# Antibody variants against a bacterial DUF1080 domain-containing protein

The target was a bacterial DUF1080 domain-containing protein.

Target sequence: MELYSKSRIEGSFKGWTGRGTYELVNGQIWVQTNYKYKYSHSFQPLTQIWKNGSRFFLGVEGMKDKIEVRRTPTDYQSPHIN

Starting antibody Fv, with heavy (HC) and light (LC) chains each numbered sequentially: VH: QVQLVESGGGVVQPGRSLRLSCAASGFTFSSYFMHWVRQTPDRGLEWVAIIRPDGAVTFYADSVKGRFTISRDNYKNTLYLQMNSLRAEDTAVYFCARANFDDDYEEYIDYWGQGTLVTVSS VL: DIQMTQSPSTLSASVGDRVTITCRASQSIDDELAWYQQKPGKAPKLLIYKASTLHTGVPSRFSGSGSGTEFTLTISGLQPDDFVTYYCLQSYQNLTFGQGTKVEIK

Folding the sequences together gives this model.
Amino acid sequence: MELYSKSRIEGSFKGWTGRGTYELVNGQIWVQTNYKYKYSHSFQPLTQIWKNGSRFFLGVEGMKDKIEVRRTPTDYQSPHIN
Amino acid sequence: QVQLVESGGGVVQPGRSLRLSCAASGFTFSSYFMHWVRQTPDRGLEWVAIIRPDGAVTFYADSVKGRFTISRDNYKNTLYLQMNSLRAEDTAVYFCARANFDDDYEEYIDYWGQGTLVTVSS
Amino acid sequence: DIQMTQSPSTLSASVGDRVTITCRASQSIDDELAWYQQKPGKAPKLLIYKASTLHTGVPSRFSGSGSGTEFTLTISGLQPDDFVTYYCLQSYQNLTFGQGTKVEIK
């Protein structure tokens, strides 16, 4: 698994909330593809997007686990830059 | 007394549709994530789907994606499973199940219904 | 997908015995494992969640342990009603059950 990008959650993070959508400060929006719910709370925690082949995984500061995600087409108008 | 009562099972031909219901009582239904889980003698227990308390987010096992739809009516305290394009492999006892969360907000299933049998055969 | 493997598939024992059932996960699931008991023709019933926390009303002869990839359910002093089937469930990501362990009277 290799690091794809780093960012932060936009605003308050409430864990794996079952909403399945995670907006990052870099403008990317990632959608959870596998089920997980686990409440947490922090403000703008650090994020890592990890890549393994064609699969992506979101890690968030303070969470022990990563979740599988895909990038939503609606966020590629603001690609990861810097 | 938490109660979950499934209904709507029966015998149907492949390719047909069936809708299951789960009547909930004894708890605040609208506050809980709800699952469908199915069981066969040869494959055991298999998770099917989950729905969030407000109904806005759903997840499905790969084996049923695109064919099954989980939904809920929080005014009627009822969980639903719409099963389309049924296949022989969908033959199972279907349980509805209530999710709960521990102090670390980690999930477990704490109550199950009695199940309803769906048989898909020619 | 996280796969759960239970062992043994079938276990023969006598009333009063101490027995141990094992579940192995294909990857770490931390402590997000639950144990269920299922009597023939009935729904599964929760015994243990978070690997080792006994659910309300469950007899203390049931205990669970483990974390990461290996988990055990122990029944100390088997009773007649305990000769049924047991399942583990991981809830770390999606939900996956073990294939079950049937406890039979010797």

All structures and binding effects described here were predicted by computation, not measured.

## Around the target's Tyr35 and Tyr37

The first variant was HC Phe101Leu/LC Asn94Gln. HC Phe101, in CDR-H3, lay against the target's Tyr37, while LC Asn94, in CDR-L3, hydrogen-bonded to the target's Asn34 and the backbone of its Tyr35. The variant was predicted to bind more weakly, and no reliable pose emerged. Glutamine's extra carbon may have displaced the amide from its partners, or leucine may have covered the target ring less well.

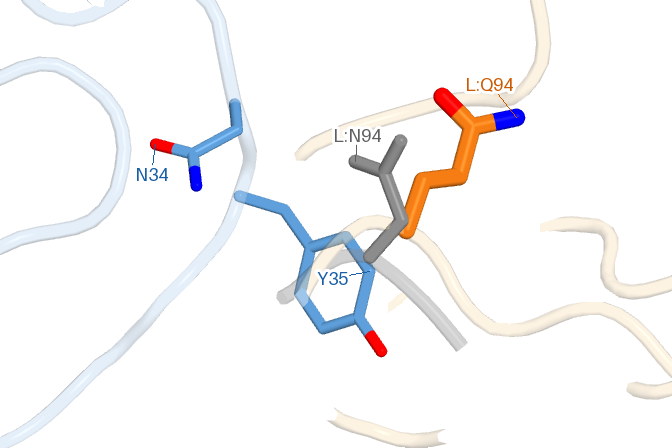
LC Asn94Gln beside target Asn34 and Tyr35, with the old side chain gray, the new one orange and target residues blue. Throughout, dashed lines are the polar contacts of just the one model drawn; only those that persist from model to model count as bonds in the text.

Next came HC Ile50Leu/Phe101Val, which altered the CDR-H2 residue resting on target Tyr35 and, again, the ring against Tyr37. Predicted affinity fell. The pose was uncertain, so the contacts offered no explanation, though both changes reshaped surfaces that had met a target tyrosine.

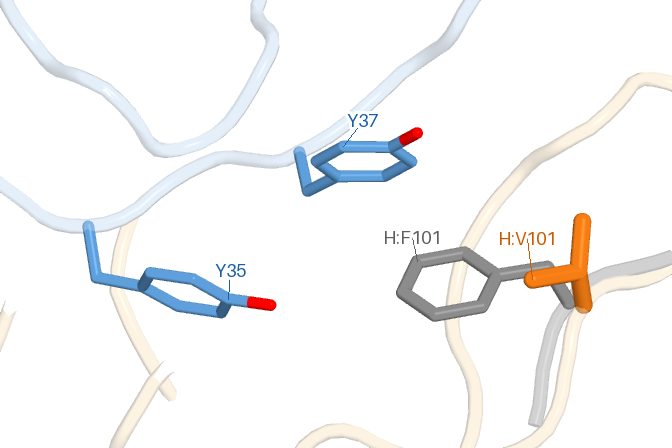
HC Phe101Val, overlaid on the parent's pose, with target Tyr35 and Tyr37.

HC Phe101Leu/LC Asn94His revisited the ring on target Tyr37 and the amide bonded to Asn34 and Tyr35. This was a poorer predicted binder, also without a dependable pose. Histidine may not have reproduced asparagine's hydrogen bonds, but the accompanying leucine could equally have been responsible. The starting design remained the parent sequence.

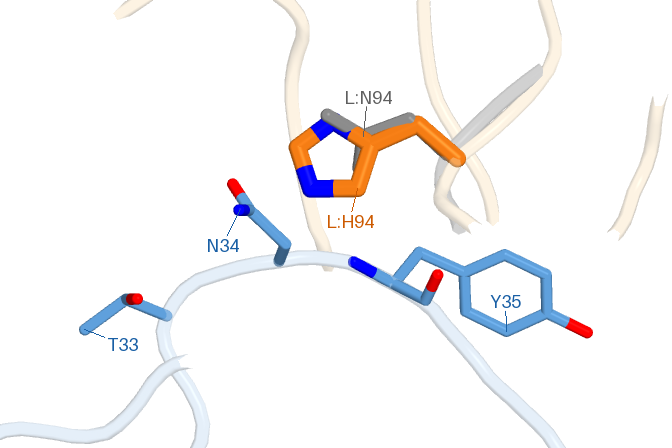
LC Asn94His, overlaid on the parent's pose, with target Thr33, Asn34 and Tyr35.

HC Arg52Tyr/Phe101Arg changed the same CDR-H3 ring along with a CDR-H2 arginine whose positive charge sat close to the target's Arg19. Predicted affinity rose sharply, and this variant became the parent sequence.

HC Tyr52 packed against both target Tyr35 and Tyr37, while HC Arg101 kept contact with Tyr37 and hydrogen-bonded to Tyr35. LC Tyr92 gained contact with target Lys36. Two salt bridges disappeared, from HC Glu106 to target Lys38 and from LC Glu32 to target Lys36. Trading charge repulsion for aromatic packing plausibly outweighed those losses, although the two changes could not be credited separately.

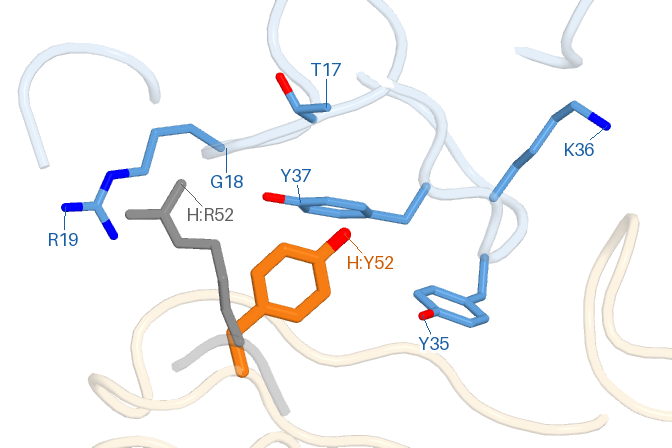
HC Arg52Tyr among target Gly18, Arg19, Tyr35 and Tyr37.

## The CDR-H2 and CDR-L3 contacts

In HC Asp54Gln/Val57Thr, both changes faced the target's Arg19, with which the aspartate formed a salt bridge and against which the valine rested. Predicted affinity was essentially unchanged, so the parent sequence was kept. HC Gln54 made no lasting contact, while HC Thr57 stayed against Arg19 and hydrogen-bonded to the backbone of target Gly18. A loss and a gain may have cancelled.

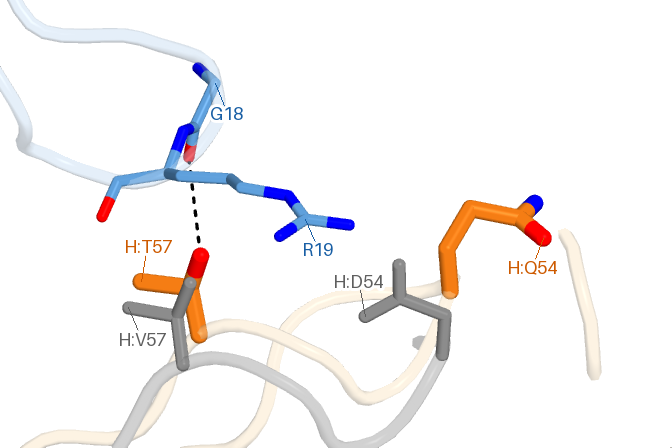
HC Asp54Gln/Val57Thr near target Gly18 and Arg19.

HC Phe33Tyr/Tyr52Ala altered a CDR-H1 ring lying on target Tyr37 and the new ring spanning Tyr35 and Tyr37. The pair was predicted to bind more weakly and was dropped. HC Tyr33 kept its packing and added a hydrogen bond to the backbone of target Thr17, but HC Ala52 had no stable contact. The missing ring was the likelier cause, since a methyl group could hardly span two tyrosines.

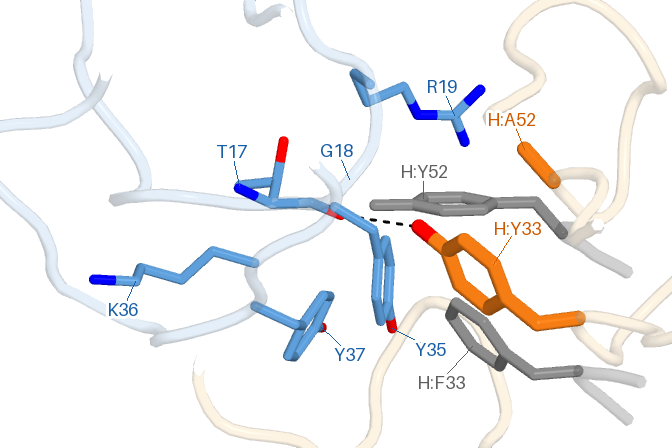
HC Phe33Tyr/Tyr52Ala with target Thr17, Tyr35 and Tyr37.

LC Tyr92Asn/Gln93Glu changed neighbors in CDR-L3. The tyrosine touched target Lys36 and Asp65, hydrogen-bonding to the latter, and the glutamine lay against Asn34. This was a better predicted binder and became the parent sequence. LC Asn92 gave up Asp65 but made two hydrogen bonds to Lys36, one through its own backbone. LC Glu93 touched both Asn34 and Lys36. An amide and an acid probably suited the positively charged lysine, though no salt bridge appeared.

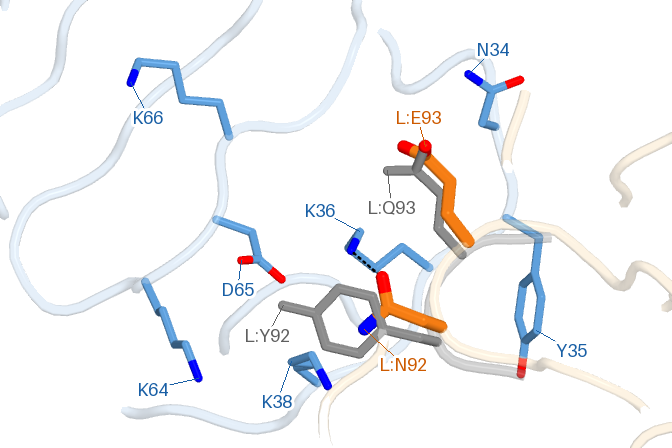
LC Tyr92Asn/Gln93Glu with target Asn34, Lys36 and Asp65.

HC Tyr52Pro/Phe59Met replaced two CDR-H2 rings, one on target Tyr35 and Tyr37, the other stretched along Gln32, Thr33, Asn34 and Tyr35. Predicted affinity fell steeply, and the model could not place the antibody with confidence. Losing both rings likely removed much of the packing, and proline may also have distorted the loop.

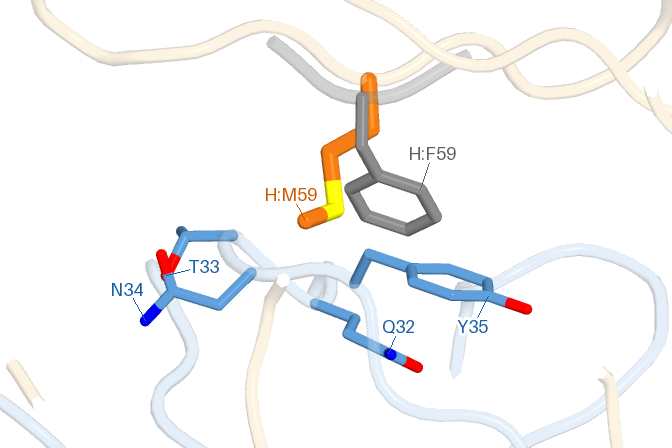
HC Phe59Met, overlaid on the parent's pose, along target Gln32 to Tyr35.

HC Phe59Leu/LC Leu95His changed the ring along target Gln32 to Tyr35 and a CDR-L3 leucine against Tyr35. It was a much poorer predicted binder, with no trustworthy pose. Leucine may have been too small to replace the flat ring, or histidine too polar for its site. Neither of these two variants was kept.

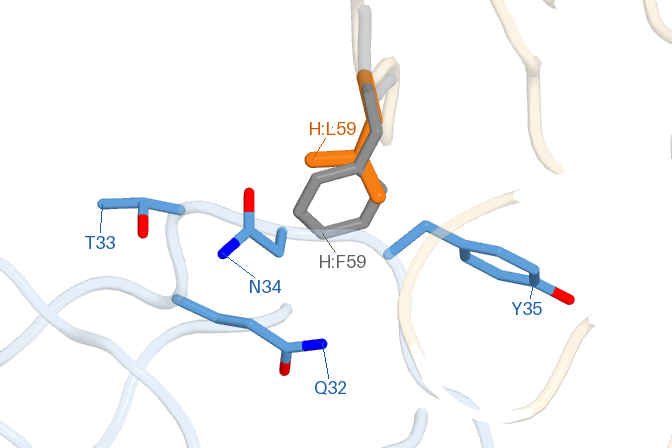
HC Phe59Leu, overlaid on the parent's pose, along target Gln32 to Tyr35.

HC Val57Thr then returned alone, replacing the valine against target Arg19. It was predicted to bind more tightly and joined the parent sequence. The threonine still lay against Arg19, with no steady hydrogen bond to Gly18 in this model, so the contacts did not explain the gain. A hydroxyl on a valine-sized side chain may simply have suited this polar spot.

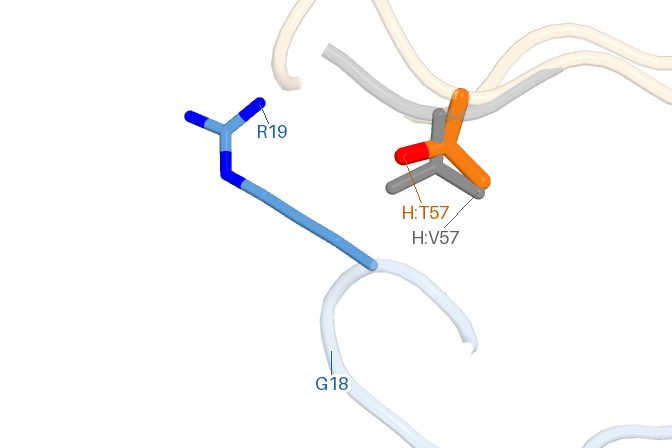
HC Val57Thr beside target Gly18 and Arg19.

HC Phe59Asp/Arg101His changed the ring along target Gln32 to Tyr35 and the arginine that bonded to Tyr35 and touched Tyr37. The variant was predicted to bind far more weakly and was set aside. Its pose was unresolved. A short, charged aspartate was probably a poor substitute for a broad nonpolar face, though the histidine may have contributed.

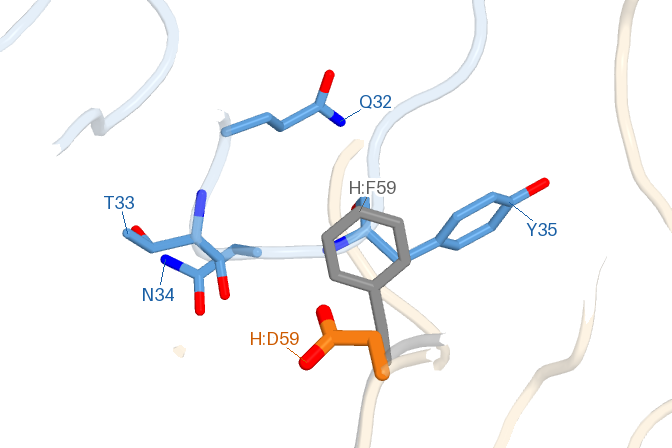
HC Phe59Asp, overlaid on the parent's pose, along target Gln32 to Tyr35.

## Along the target's Lys36 to Tyr39

HC Asp54Asn/Tyr105Asp changed an aspartate that now only grazed target Arg19 and a CDR-H3 tyrosine lying on target Tyr37 and Tyr39. Predicted affinity rose, making this the parent sequence.

HC Asn54 just brushed target Gly18, and HC Asp105 kept only the Tyr37 contact. Elsewhere, HC Thr57 hydrogen-bonded to the Gly18 backbone, and the backbone of HC Asp104 bonded to target Lys38, which lost a salt bridge with LC Glu32. The gain may have come from the loops settling into these hydrogen bonds.

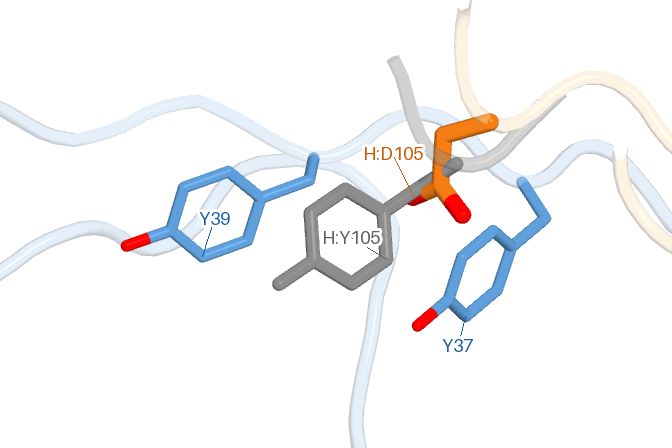
HC Tyr105Asp with target Tyr37 and Tyr39.

HC Phe59Ser/Asp105Phe replaced the ring along target Gln32 to Tyr35 and the aspartate touching Tyr37. Predicted affinity dropped sharply, leaving no credible pose, and the parent sequence stayed. Position 105 had accommodated a ring before, so the loss of HC Phe59 was the stronger suspect.

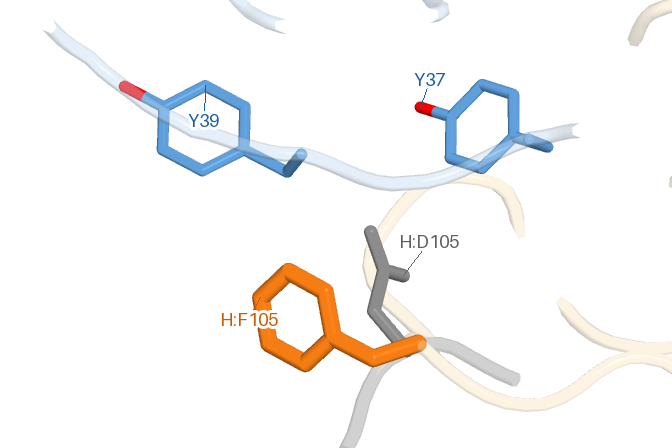
HC Asp105Phe, overlaid on the parent's pose, with target Tyr37 and Tyr39.

In HC Arg101Trp/LC Glu93Asn, the outgoing arginine by then made only marginal contact with target Tyr37, and the glutamate rested on Asn34. This was a far poorer predicted binder and was discarded. HC Trp101 only skimmed Tyr35 and Tyr37, as LC Asn93 did Asn34 and Tyr35. HC Asp105 lost its contact with Tyr37, and LC Asn94 lost its hydrogen bond to Asn34. The bulky tryptophan or the shorter, neutral asparagine may have unsettled neighboring contacts.

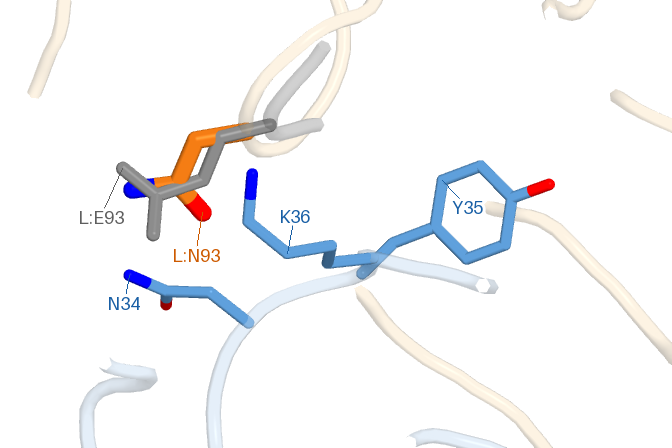
LC Glu93Asn with target Asn34, Tyr35 and Lys36.

HC Asp105Thr/LC Asn92Ala changed the aspartate on target Tyr37 and the asparagine bonded twice to Lys36. It was predicted to bind more weakly. HC Thr105 touched Tyr39 instead, LC Ala92 kept only its backbone bond to Lys36, and HC Asp104 lost its bond to Lys38. HC Tyr52 gained contact with target Gly18, and LC Asp30 no longer sat near the like-charged target Asp65, but the two lost hydrogen bonds apparently mattered more.

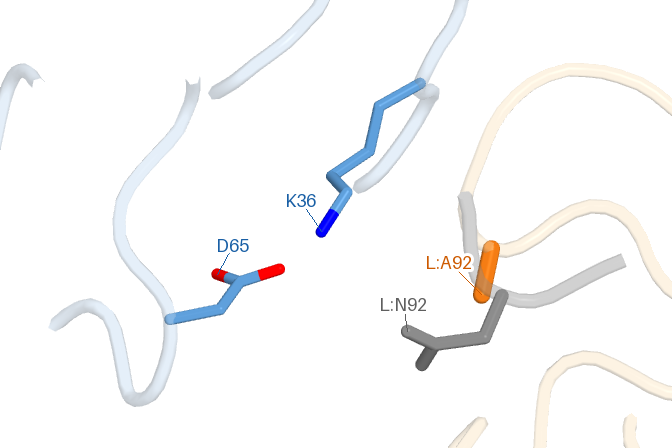
LC Asn92Ala with target Lys36 and Asp65.

## The whole interface

The best design carried HC Arg52Tyr/Asp54Asn/Val57Thr/Phe101Arg/Tyr105Asp and LC Tyr92Asn/Gln93Glu. It was predicted to bind far more tightly than the starting antibody, with a confidently modelled interface.

Final sequence: VH: QVQLVESGGGVVQPGRSLRLSCAASGFTFSSYFMHWVRQTPDRGLEWVAIIYPNGATTFYADSVKGRFTISRDNYKNTLYLQMNSLRAEDTAVYFCARANRDDDDEEYIDYWGQGTLVTVSS VL: DIQMTQSPSTLSASVGDRVTITCRASQSIDDELAWYQQKPGKAPKLLIYKASTLHTGVPSRFSGSGSGTEFTLTISGLQPDDFVTYYCLQSNENLTFGQGTKVEIK

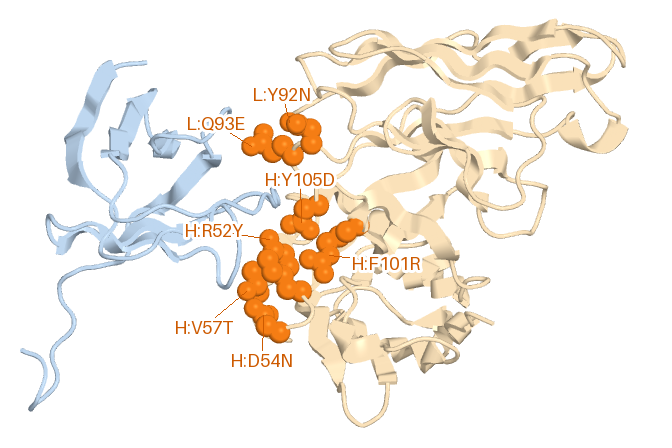
The final complex, with the target pale blue, the antibody pale orange and side chains that differ from the start as orange spheres.

The predictions favored close packing around the target's Tyr35 and Tyr37, with aromatic rings at HC 33, 52 and 59 and aliphatic side chains at HC 50 and LC 95. They also favored polar partners along that loop: LC Asn94 for target Asn34 and the Tyr35 backbone, HC Glu107 for Tyr35, LC Asn92 for Lys36 and the HC Asp104 backbone for Lys38. Arginine at HC 101, aspartate at HC 105 and glutamate at LC 93 each arrived in a favorable pair. Beside target Gly18 and Arg19, threonine at HC 57 was the only change shown to help on its own.

The predictions argued against positive charge near target Arg19, against trading salt bridges' neighbors or packing residues on size alone, and above all against losing the rings at HC 52 and 59. Every variant that replaced HC Phe59 was a far poorer predicted binder, though each carried a second change. Several salt bridges disappeared while predicted affinity rose, suggesting that this target rewarded aromatic packing and well-placed hydrogen bonds more than additional charge pairs.